A glutamate on a loop of the actinomycete protein GrpE stands out in this binding site, meeting both a serine and an arginine of the starting nanobody. Around it lies a largely acidic surface of loops and helices, interrupted by a few hydrophobic side chains. All structures and outcomes described here are computed, and none has been measured.

Target sequence: MDNLRKRYARELDRERAAERSRVAGAWLPVVDNLERAIGHAGDRSDAVIEGVRSILENALQVLEQLGFPRDAEAGVPFDPGRHEVVSVVDHPDSAPGTVLEVLRPGYGEGSRQLRPAAVVVSRRGE

Starting nanobody: QVQLQESGGGLVQPGGSLRLSCAASGTSSSGSSMGWYRQAPGKERELVASIRGSGATRYAESVEGRFTISRDNVKNTLYLQMNSLKPEDTAMYYCRDSLWKSWGQGTQVTVSS

Structure prediction before any mutation:
Amino acid sequence: MDNLRKRYARELDRERAAERSRVAGAWLPVVDNLERAIGHAGDRSDAVIEGVRSILENALQVLEQLGFPRDAEAGVPFDPGRHEVVSVVDHPDSAPGTVLEVLRPGYGEGSRQLRPAAVVVSRRGE
Amino acid sequence: QVQLQESGGGLVQPGGSLRLSCAASGTSSSGSSMGWYRQAPGKERELVASIRGSGATRYAESVEGRFTISRDNVKNTLYLQMNSLKPEDTAMYYCRDSLWKSWGQGTQVTVSS
Repeated sequence: MDNLRKRYARELDRERAAERSRVAGAWLPVVDNLERAIGHAGDRSDAVIEGVRSILENALQVLEQLGFPRDAEAGVPFDPGRHEVVSVVDHPDSAPGTVLEVLRPGYGEGSRQLRPAAVVVSRRGE
Repeated sequence: QVQLQESGGGLVQPGGSLRLSCAASGTSSSGSSMGWYRQAPGKERELVASIRGSGATRYAESVEGRFTISRDNVKNTLYLQMNSLKPEDTAMYYCRDSLWKSWGQGTQVTVSS
């Protein structure tokens, strides 16, 4: 009875974590579209754009509080646990394997990663 | 829109300390990752330290143990405490908000005898 109860508890915990990740992951296209909309606005700062910026900030805070922080750091060493390489470019001023640009942010970390950051990395130029 | 203004740079002797500040105005910064970058002449900008909205921090290997990043969400100000400075730390230092991809104007740090 105790061993069976402990097994069910572990299985329930895994299922809850998996569903949390699935639900959070389903929201990422919405968050991406908010970022895209703000990017198209450029330097505008009217009330509508500032409202959208606030909504995005709130959504990112919710994701981080749920355990899915945004990852968009450039200028760091490539890490296959954090990043997915989209392209490799010659860049003589950076160490090989440096993240030069983040094309799409990642969310989550470690075993709770929803998606890796999509990045451009450096290679030693010839 | 987010506007960033760095301050606190200057000339200091090796082994000395400086504290950089970055005042952010506009959108709240609590949900975004912010960082300090540096650029020496003829080199690319490199990440020195970053801090997430949760307070989690990350440091470049070359500064770990010597530099401390912190954030005051009430003042919307990012800090970099730099201790045990070396000539190799000489660079223009920039703060950056990764969500808005904003840069400040930079503040010069020079470590020299």

Numbering runs sequentially along each chain and follows no antibody scheme. The loop glutamate is target Glu73, which forms a hydrogen bond with binder Ser50 and a salt bridge with binder Arg58. Also in the binder's CDR2, Arg52 pairs with target Glu109, and Ser54 hydrogen-bonds to target Glu64. From CDR3, Leu99 and Trp100 lie against a helical surface that includes target Ile38, Leu56 and Leu60. CDR1 runs past target Glu57, while framework residues Tyr37 and Leu47 bond to the target backbone at Ala74 and Gly75. Each variant is made from the current lead, initially this starting design.

## Variant 1: G31I/K101A

With G31I/K101A, predicted affinity is lower, and the starting design is retained. Binder Gly31 only grazes target Glu57, Leu60 and Gln61, and binder Lys101 is just within reach of target Val102. The variant has no reliable modelled pose. Isoleucine may crowd the helix or restrict CDR1, but its effect cannot be separated from the loss of the lysine.

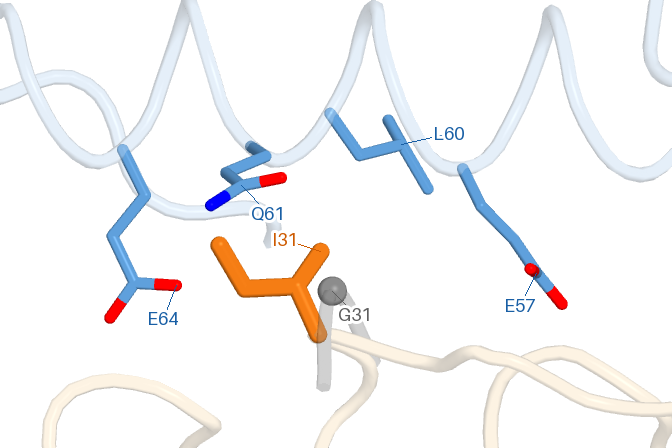
G31I is shown with the old residue in gray, the new in orange, and target Glu57, Leu60, Gln61 and Glu64 in blue. Only one of the repeated predictions is pictured each time, with dashes for its possible hydrogen bonds; some don't hold up in repeat predictions, and the text doesn't count them.

## Variant 2: S28H/L99H

S28H/L99H is expected to be a much weaker binder and is dropped. Binder Ser28 makes only glancing contact with target Glu57, whereas Leu99 nestles among target Glu35, Leu56, Leu60 and Arg70. The new contacts are uncertain, but a polar imidazole is plausibly a poor replacement for leucine beside two target leucines.

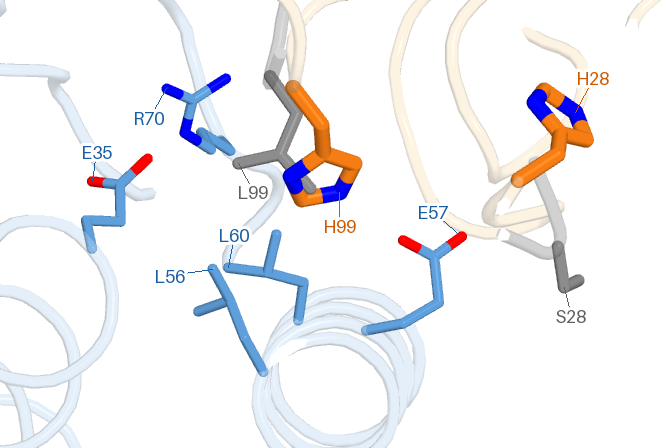
S28H/L99H is overlaid on the earlier pose beside target Glu35, Leu56, Glu57, Leu60 and Arg70.

## Variant 3: S28R/R58I

S28R/R58I lowers predicted affinity sharply, so the lead stays the same. Isoleucine cannot reproduce the salt bridge from binder Arg58 to target Glu73, although it removes a positive charge near target Arg82. The lost bridge is a likely cause, but the variant cannot be placed with confidence, and the new CDR1 arginine may contribute.

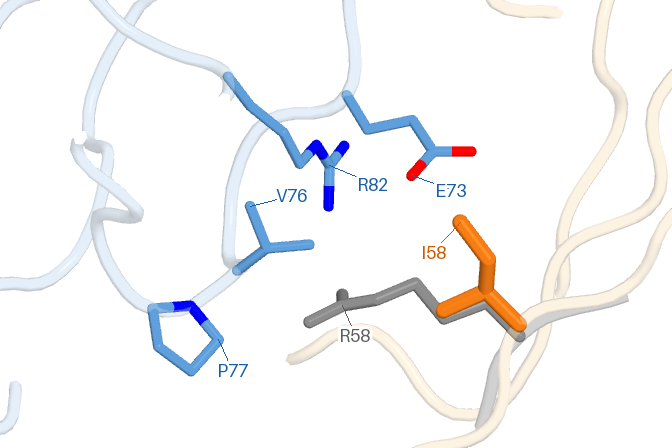
R58I is shown with target Glu73, Val76, Pro77 and Arg82.

## Variant 4: S29R/S32R

S29R/S32R leaves predicted affinity about the same and is not adopted. Binder Ser32 has no stable partner, but Arg32 lies against target Glu57 and forms a salt bridge with it. Binder position 29 goes from brushing that glutamate to having no lasting contact. Elsewhere, Tyr37 loses its bond to target Ala74, and Leu99 and Trp100 lose packing with target Glu35 and Leu56, respectively. These losses may cancel the benefit of the new bridge.

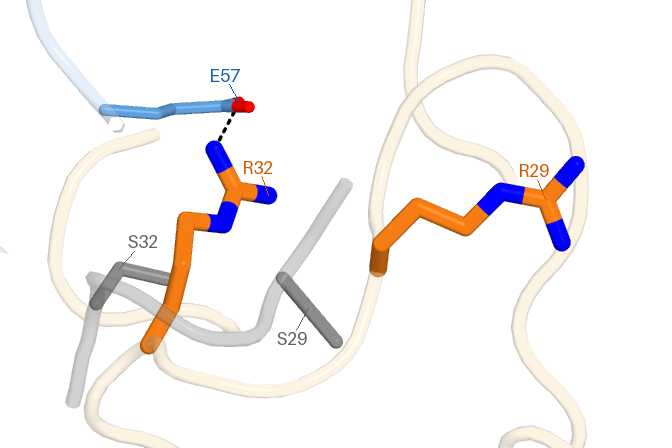
S29R/S32R is shown with target Glu57.

## Variant 5: R52M/S54H

For R52M/S54H, predicted affinity is far lower, and both mutations are discarded. In the current lead, Arg52 rests on target Pro69 and pairs with Glu109, while Ser54 bonds to target Glu64 through both backbone and side chain. Methionine lacks the charge, and histidine is much bulkier than serine. Either could explain why no dependable pose emerges.

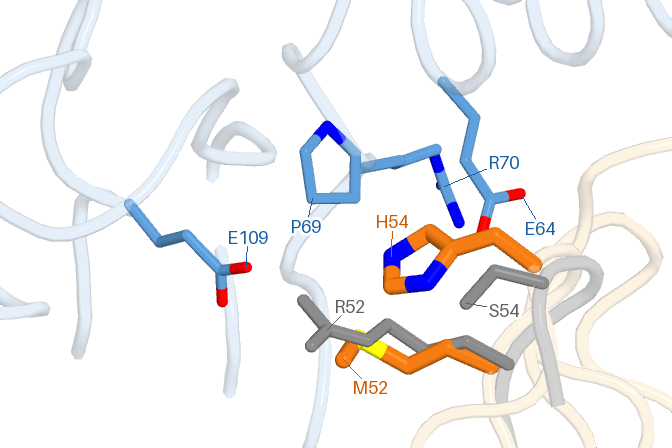
R52M/S54H is overlaid on the earlier pose beside target Glu64, Pro69, Arg70 and Glu109.

## Variant 6: S30R/S33T

With S30R/S33T, predicted affinity is higher, and this variant becomes the current lead. Binder position 30 trades a backbone hydrogen bond to target Glu57 for a light touch on Gln61. Thr33, like the serine before it, scarcely reaches target Glu73. Binder Arg52 gains packing against target Glu64, while Ser54 loses its backbone bond to that residue. These contacts do not clearly explain the gain, although added positive charge may suit the acidic surface.

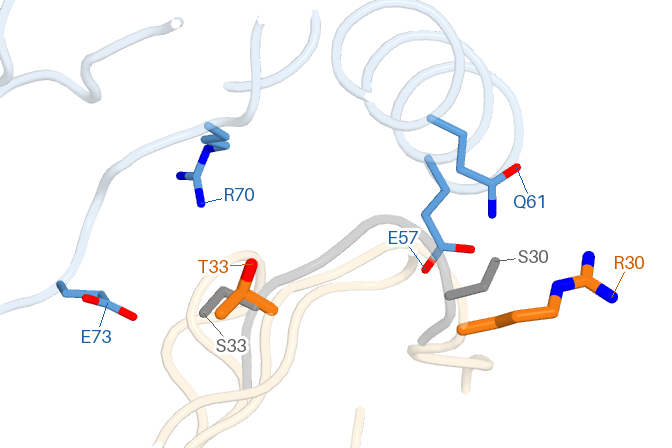
S30R/S33T is shown with target Glu57, Gln61, Arg70 and Glu73.

## Variant 7: S50H/W100L

S50H/W100L is expected to be a weaker binder than the new lead and is set aside. Binder His50 keeps the hydrogen bond to target Glu73 and adds packing. In the lead, Trp100 spans target Ile38, Arg53, Leu56 and Glu57 and hydrogen-bonds to the last, whereas leucine packs only against target Arg53. Binder Gln1, Thr27 and Ser98 gain contacts, and Tyr37 loses its hydrogen bond. Removal of the broad indole ring probably outweighs the gains, though neither mutation is tested alone.

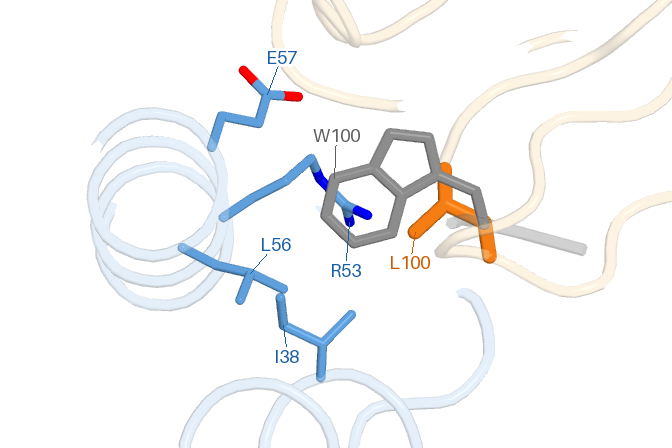
W100L is shown with target Ile38, Arg53, Leu56 and Glu57.

## Variant 8: S54I/R58Y

S54I/R58Y brings a large fall in predicted affinity and is not kept. Isoleucine lacks the hydroxyl that binder Ser54 offers target Glu64, and tyrosine lacks the charge that binder Arg58 offers target Glu73. With two polar interactions at stake and no trustworthy pose, the cost cannot be divided between them.

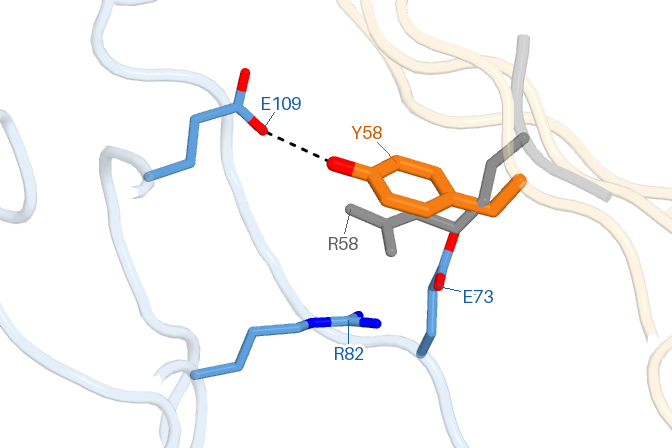
R58Y is shown with target Glu73, Arg82 and Glu109.

## Variant 9: R52N

R52N alone makes predicted affinity much lower, leaving the lead in place. Binder Arg52 lies along target Glu64 and Pro69 and ends in a salt bridge to Glu109. The variant's pose is unresolved, but this single mutation shows that the position matters. Short, neutral asparagine presumably supplies neither the reach nor the charge.

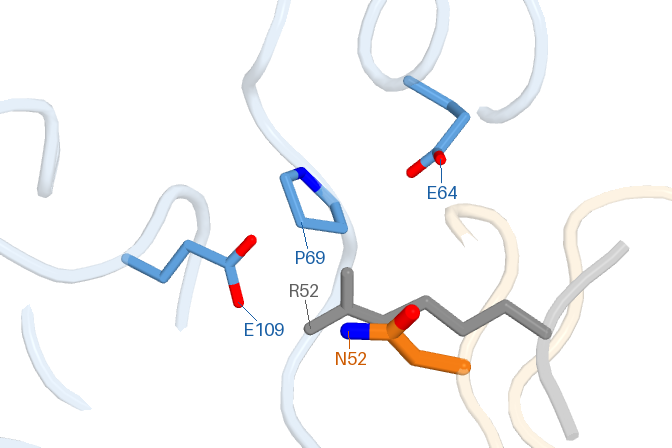
R52N is shown with target Glu64, Pro69 and Glu109.

## Variant 10: S28R/R58Q

S28R/R58Q is expected to bind far more weakly and is rejected. Glutamine can form hydrogen bonds but cannot replace the ion pair between binder Arg58 and target Glu73, and no convincing pose is found. Three different replacements of Arg58 have now fared badly, which suggests that its charge matters. Each comes with a second mutation, however, here an arginine at a position near target Glu57.

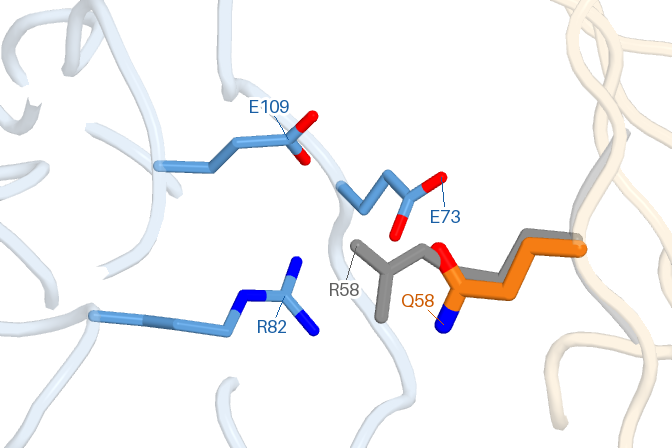
R58Q is shown with target Glu73, Arg82 and Glu109.

## Variant 11: S54K

With S54K, predicted affinity is far lower, and the serine stays. Lysine might seem a natural partner for target Glu64, but binder Ser54 already sits against that residue and hydrogen-bonds to it. The variant cannot be positioned reliably. A reasonable inference is that a long side chain does not fit here, even with a complementary charge.

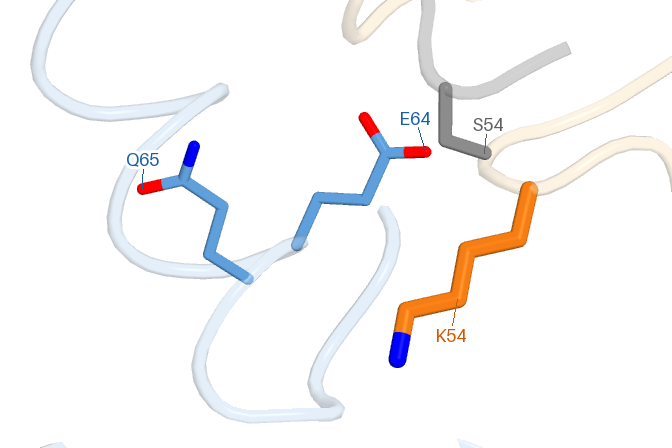
S54K is shown with target Glu64 and Gln65.

## Variant 12: S54A/W100I

S54A/W100I yields a much weaker predicted binder and is not carried forward. Alanine is small but lacks the hydroxyl that bonds to target Glu64. Isoleucine is hydrophobic but has neither tryptophan's broad face nor its hydrogen-bond donor for target Glu57. The new contacts are unknown, and either loss could be responsible.

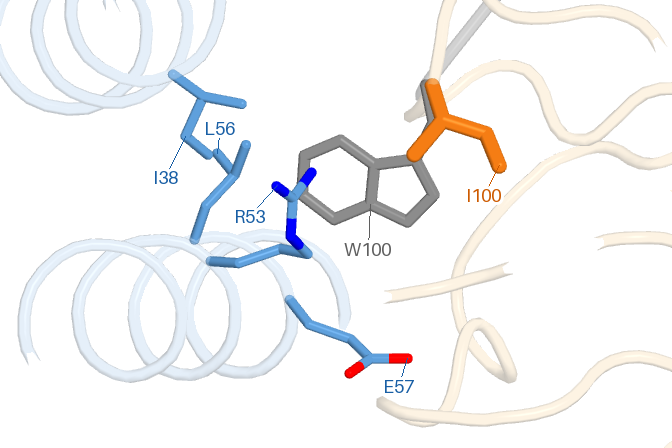
W100I is shown with target Ile38, Arg53, Leu56 and Glu57.

## Variant 13: G53H/L99M

After G53H/L99M, predicted affinity is essentially unchanged, so the lead stands. Binder Gly53 only skims target Glu64, while His53 packs against target Gln61. Binder Met99 keeps the leucine's contact with target Leu56 and exchanges Leu60 for Glu35 and Arg70. Ser98 gains a hydrogen bond to target Arg70, but Tyr37 and Trp100 lose theirs to target Ala74 and Glu57. Gains and losses appear to balance.

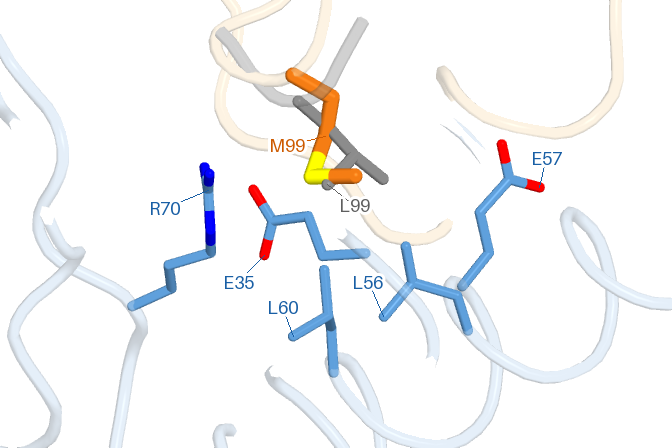
L99M is shown with target Glu35, Leu56, Glu57, Leu60 and Arg70.

## Variant 14: R30Y

R30Y lowers predicted affinity, so the arginine is retained. Binder Tyr30 packs against target Gln61, which arginine only brushes, and Ser54 regains its backbone bond to target Glu64. The added contacts do not account for the decline. Arginine may contribute through longer-range attraction to the acidic site, which would also fit the outcome of S30R/S33T.

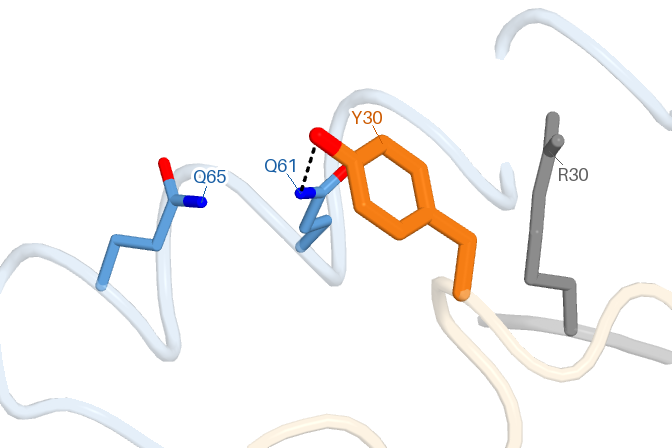
R30Y is shown with target Gln61 and Gln65.

## Variant 15: S29K/G53R

S29K/G53R is expected to be a stronger binder and becomes the current lead. Where glycine offered no side chain, binder Arg53 packs against target Gln61 and hydrogen-bonds to it. Binder Arg58 also gains packing against target Arg82. Lys29 has no stable partner, where serine lightly touched target Glu57. The new hydrogen bond, which His53 did not make, is a plausible source of the gain, although the charge of either new residue may help.

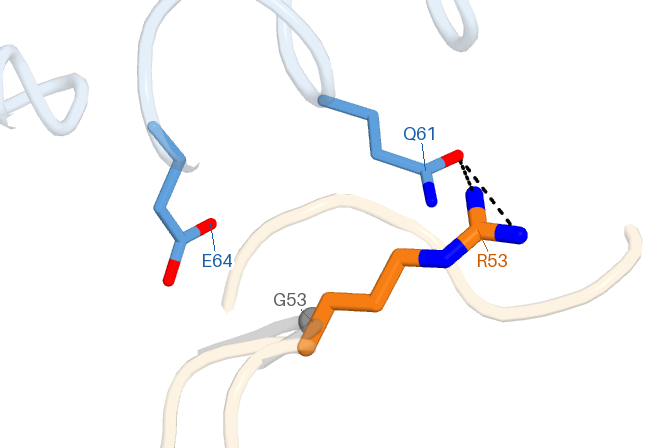
G53R is shown with target Gln61 and Glu64.

## Variant 16: S98I

With S98I, predicted affinity is much higher, and the mutation joins the lead. Binder Ser98 in CDR3 makes only marginal contact with target Arg70. Isoleucine settles against target Ala72, and neighboring binder Leu99 gains packing against target Arg70. The gain belongs to this one mutation, probably because a branched hydrophobic side chain fills space that serine leaves open.

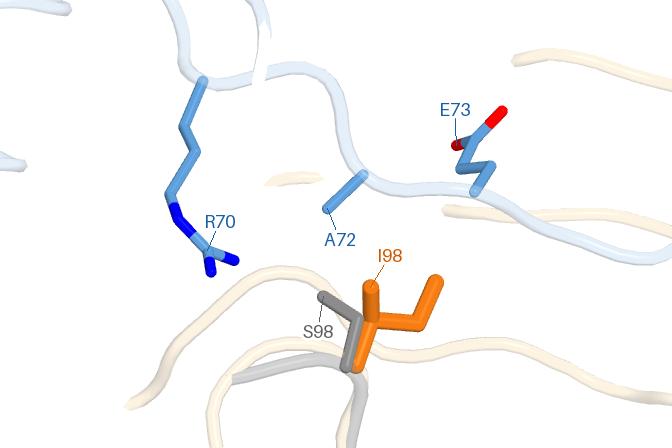
S98I is shown with target Arg70, Ala72 and Glu73.

## Variant 17: W100D

W100D is expected to be a far weaker binder, and the tryptophan is kept. Binder Trp100 covers target Ile38, Arg53, Leu56 and Glu57, with a hydrogen bond to the glutamate. No reliable pose is obtained with aspartate, which probably forfeits that packing and brings a negative charge close to target Glu57.

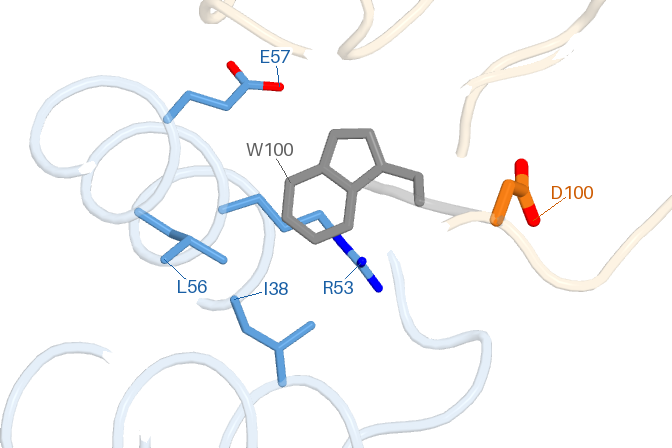
W100D is overlaid on the earlier pose beside target Ile38, Arg53, Leu56 and Glu57.

## The final design

The best design is variant 16, which carries S29K/S30R/S33T/G53R/S98I. Its predicted affinity is far higher than that of the starting nanobody, and its interface is modelled with confidence.

Final sequence: QVQLQESGGGLVQPGGSLRLSCAASGTSKRGSTMGWYRQAPGKERELVASIRRSGATRYAESVEGRFTISRDNVKNTLYLQMNSLKPEDTAMYYCRDILWKSWGQGTQVTVSS

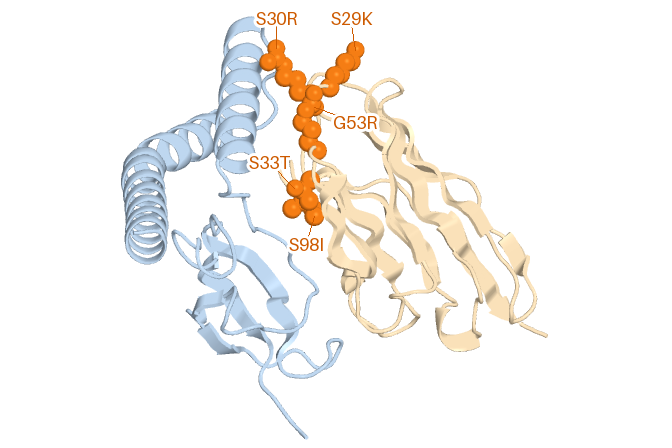
The final complex shows the target in pale blue and the binder in pale orange, with side chains that differ from the start as orange spheres.

## What the target favors

In the binder's CDR2, the predictions favor arginine at position 52 for target Glu109 and, less directly, at position 58, which bridges to target Glu73 and Glu109 in the final model. Position 54 appears to suit a small hydrogen-bond donor beside target Glu64, while position 53 accommodates an arginine that reaches target Gln61.

In CDR3, they favor hydrophobic packing: isoleucine at 98 against target Ala72, leucine or perhaps methionine at 99, and tryptophan at 100 across the helical surface. In CDR1, they prefer arginine to tyrosine at 30, where it finally lies against target Glu57 and bonds to Asn58. Framework Tyr37 and Leu47 still bond to the target's loop backbone, though neither is varied.

The predictions argue against neutralizing binder Arg52 or Arg58, enlarging Ser54, making Leu99 polar, or shrinking Trp100, especially to an acidic residue. Extra positive charge does not always help. The favored binder keeps its salt bridges and its large aromatic contact, and adds well-fitting side chains where small residues scarcely reach the target.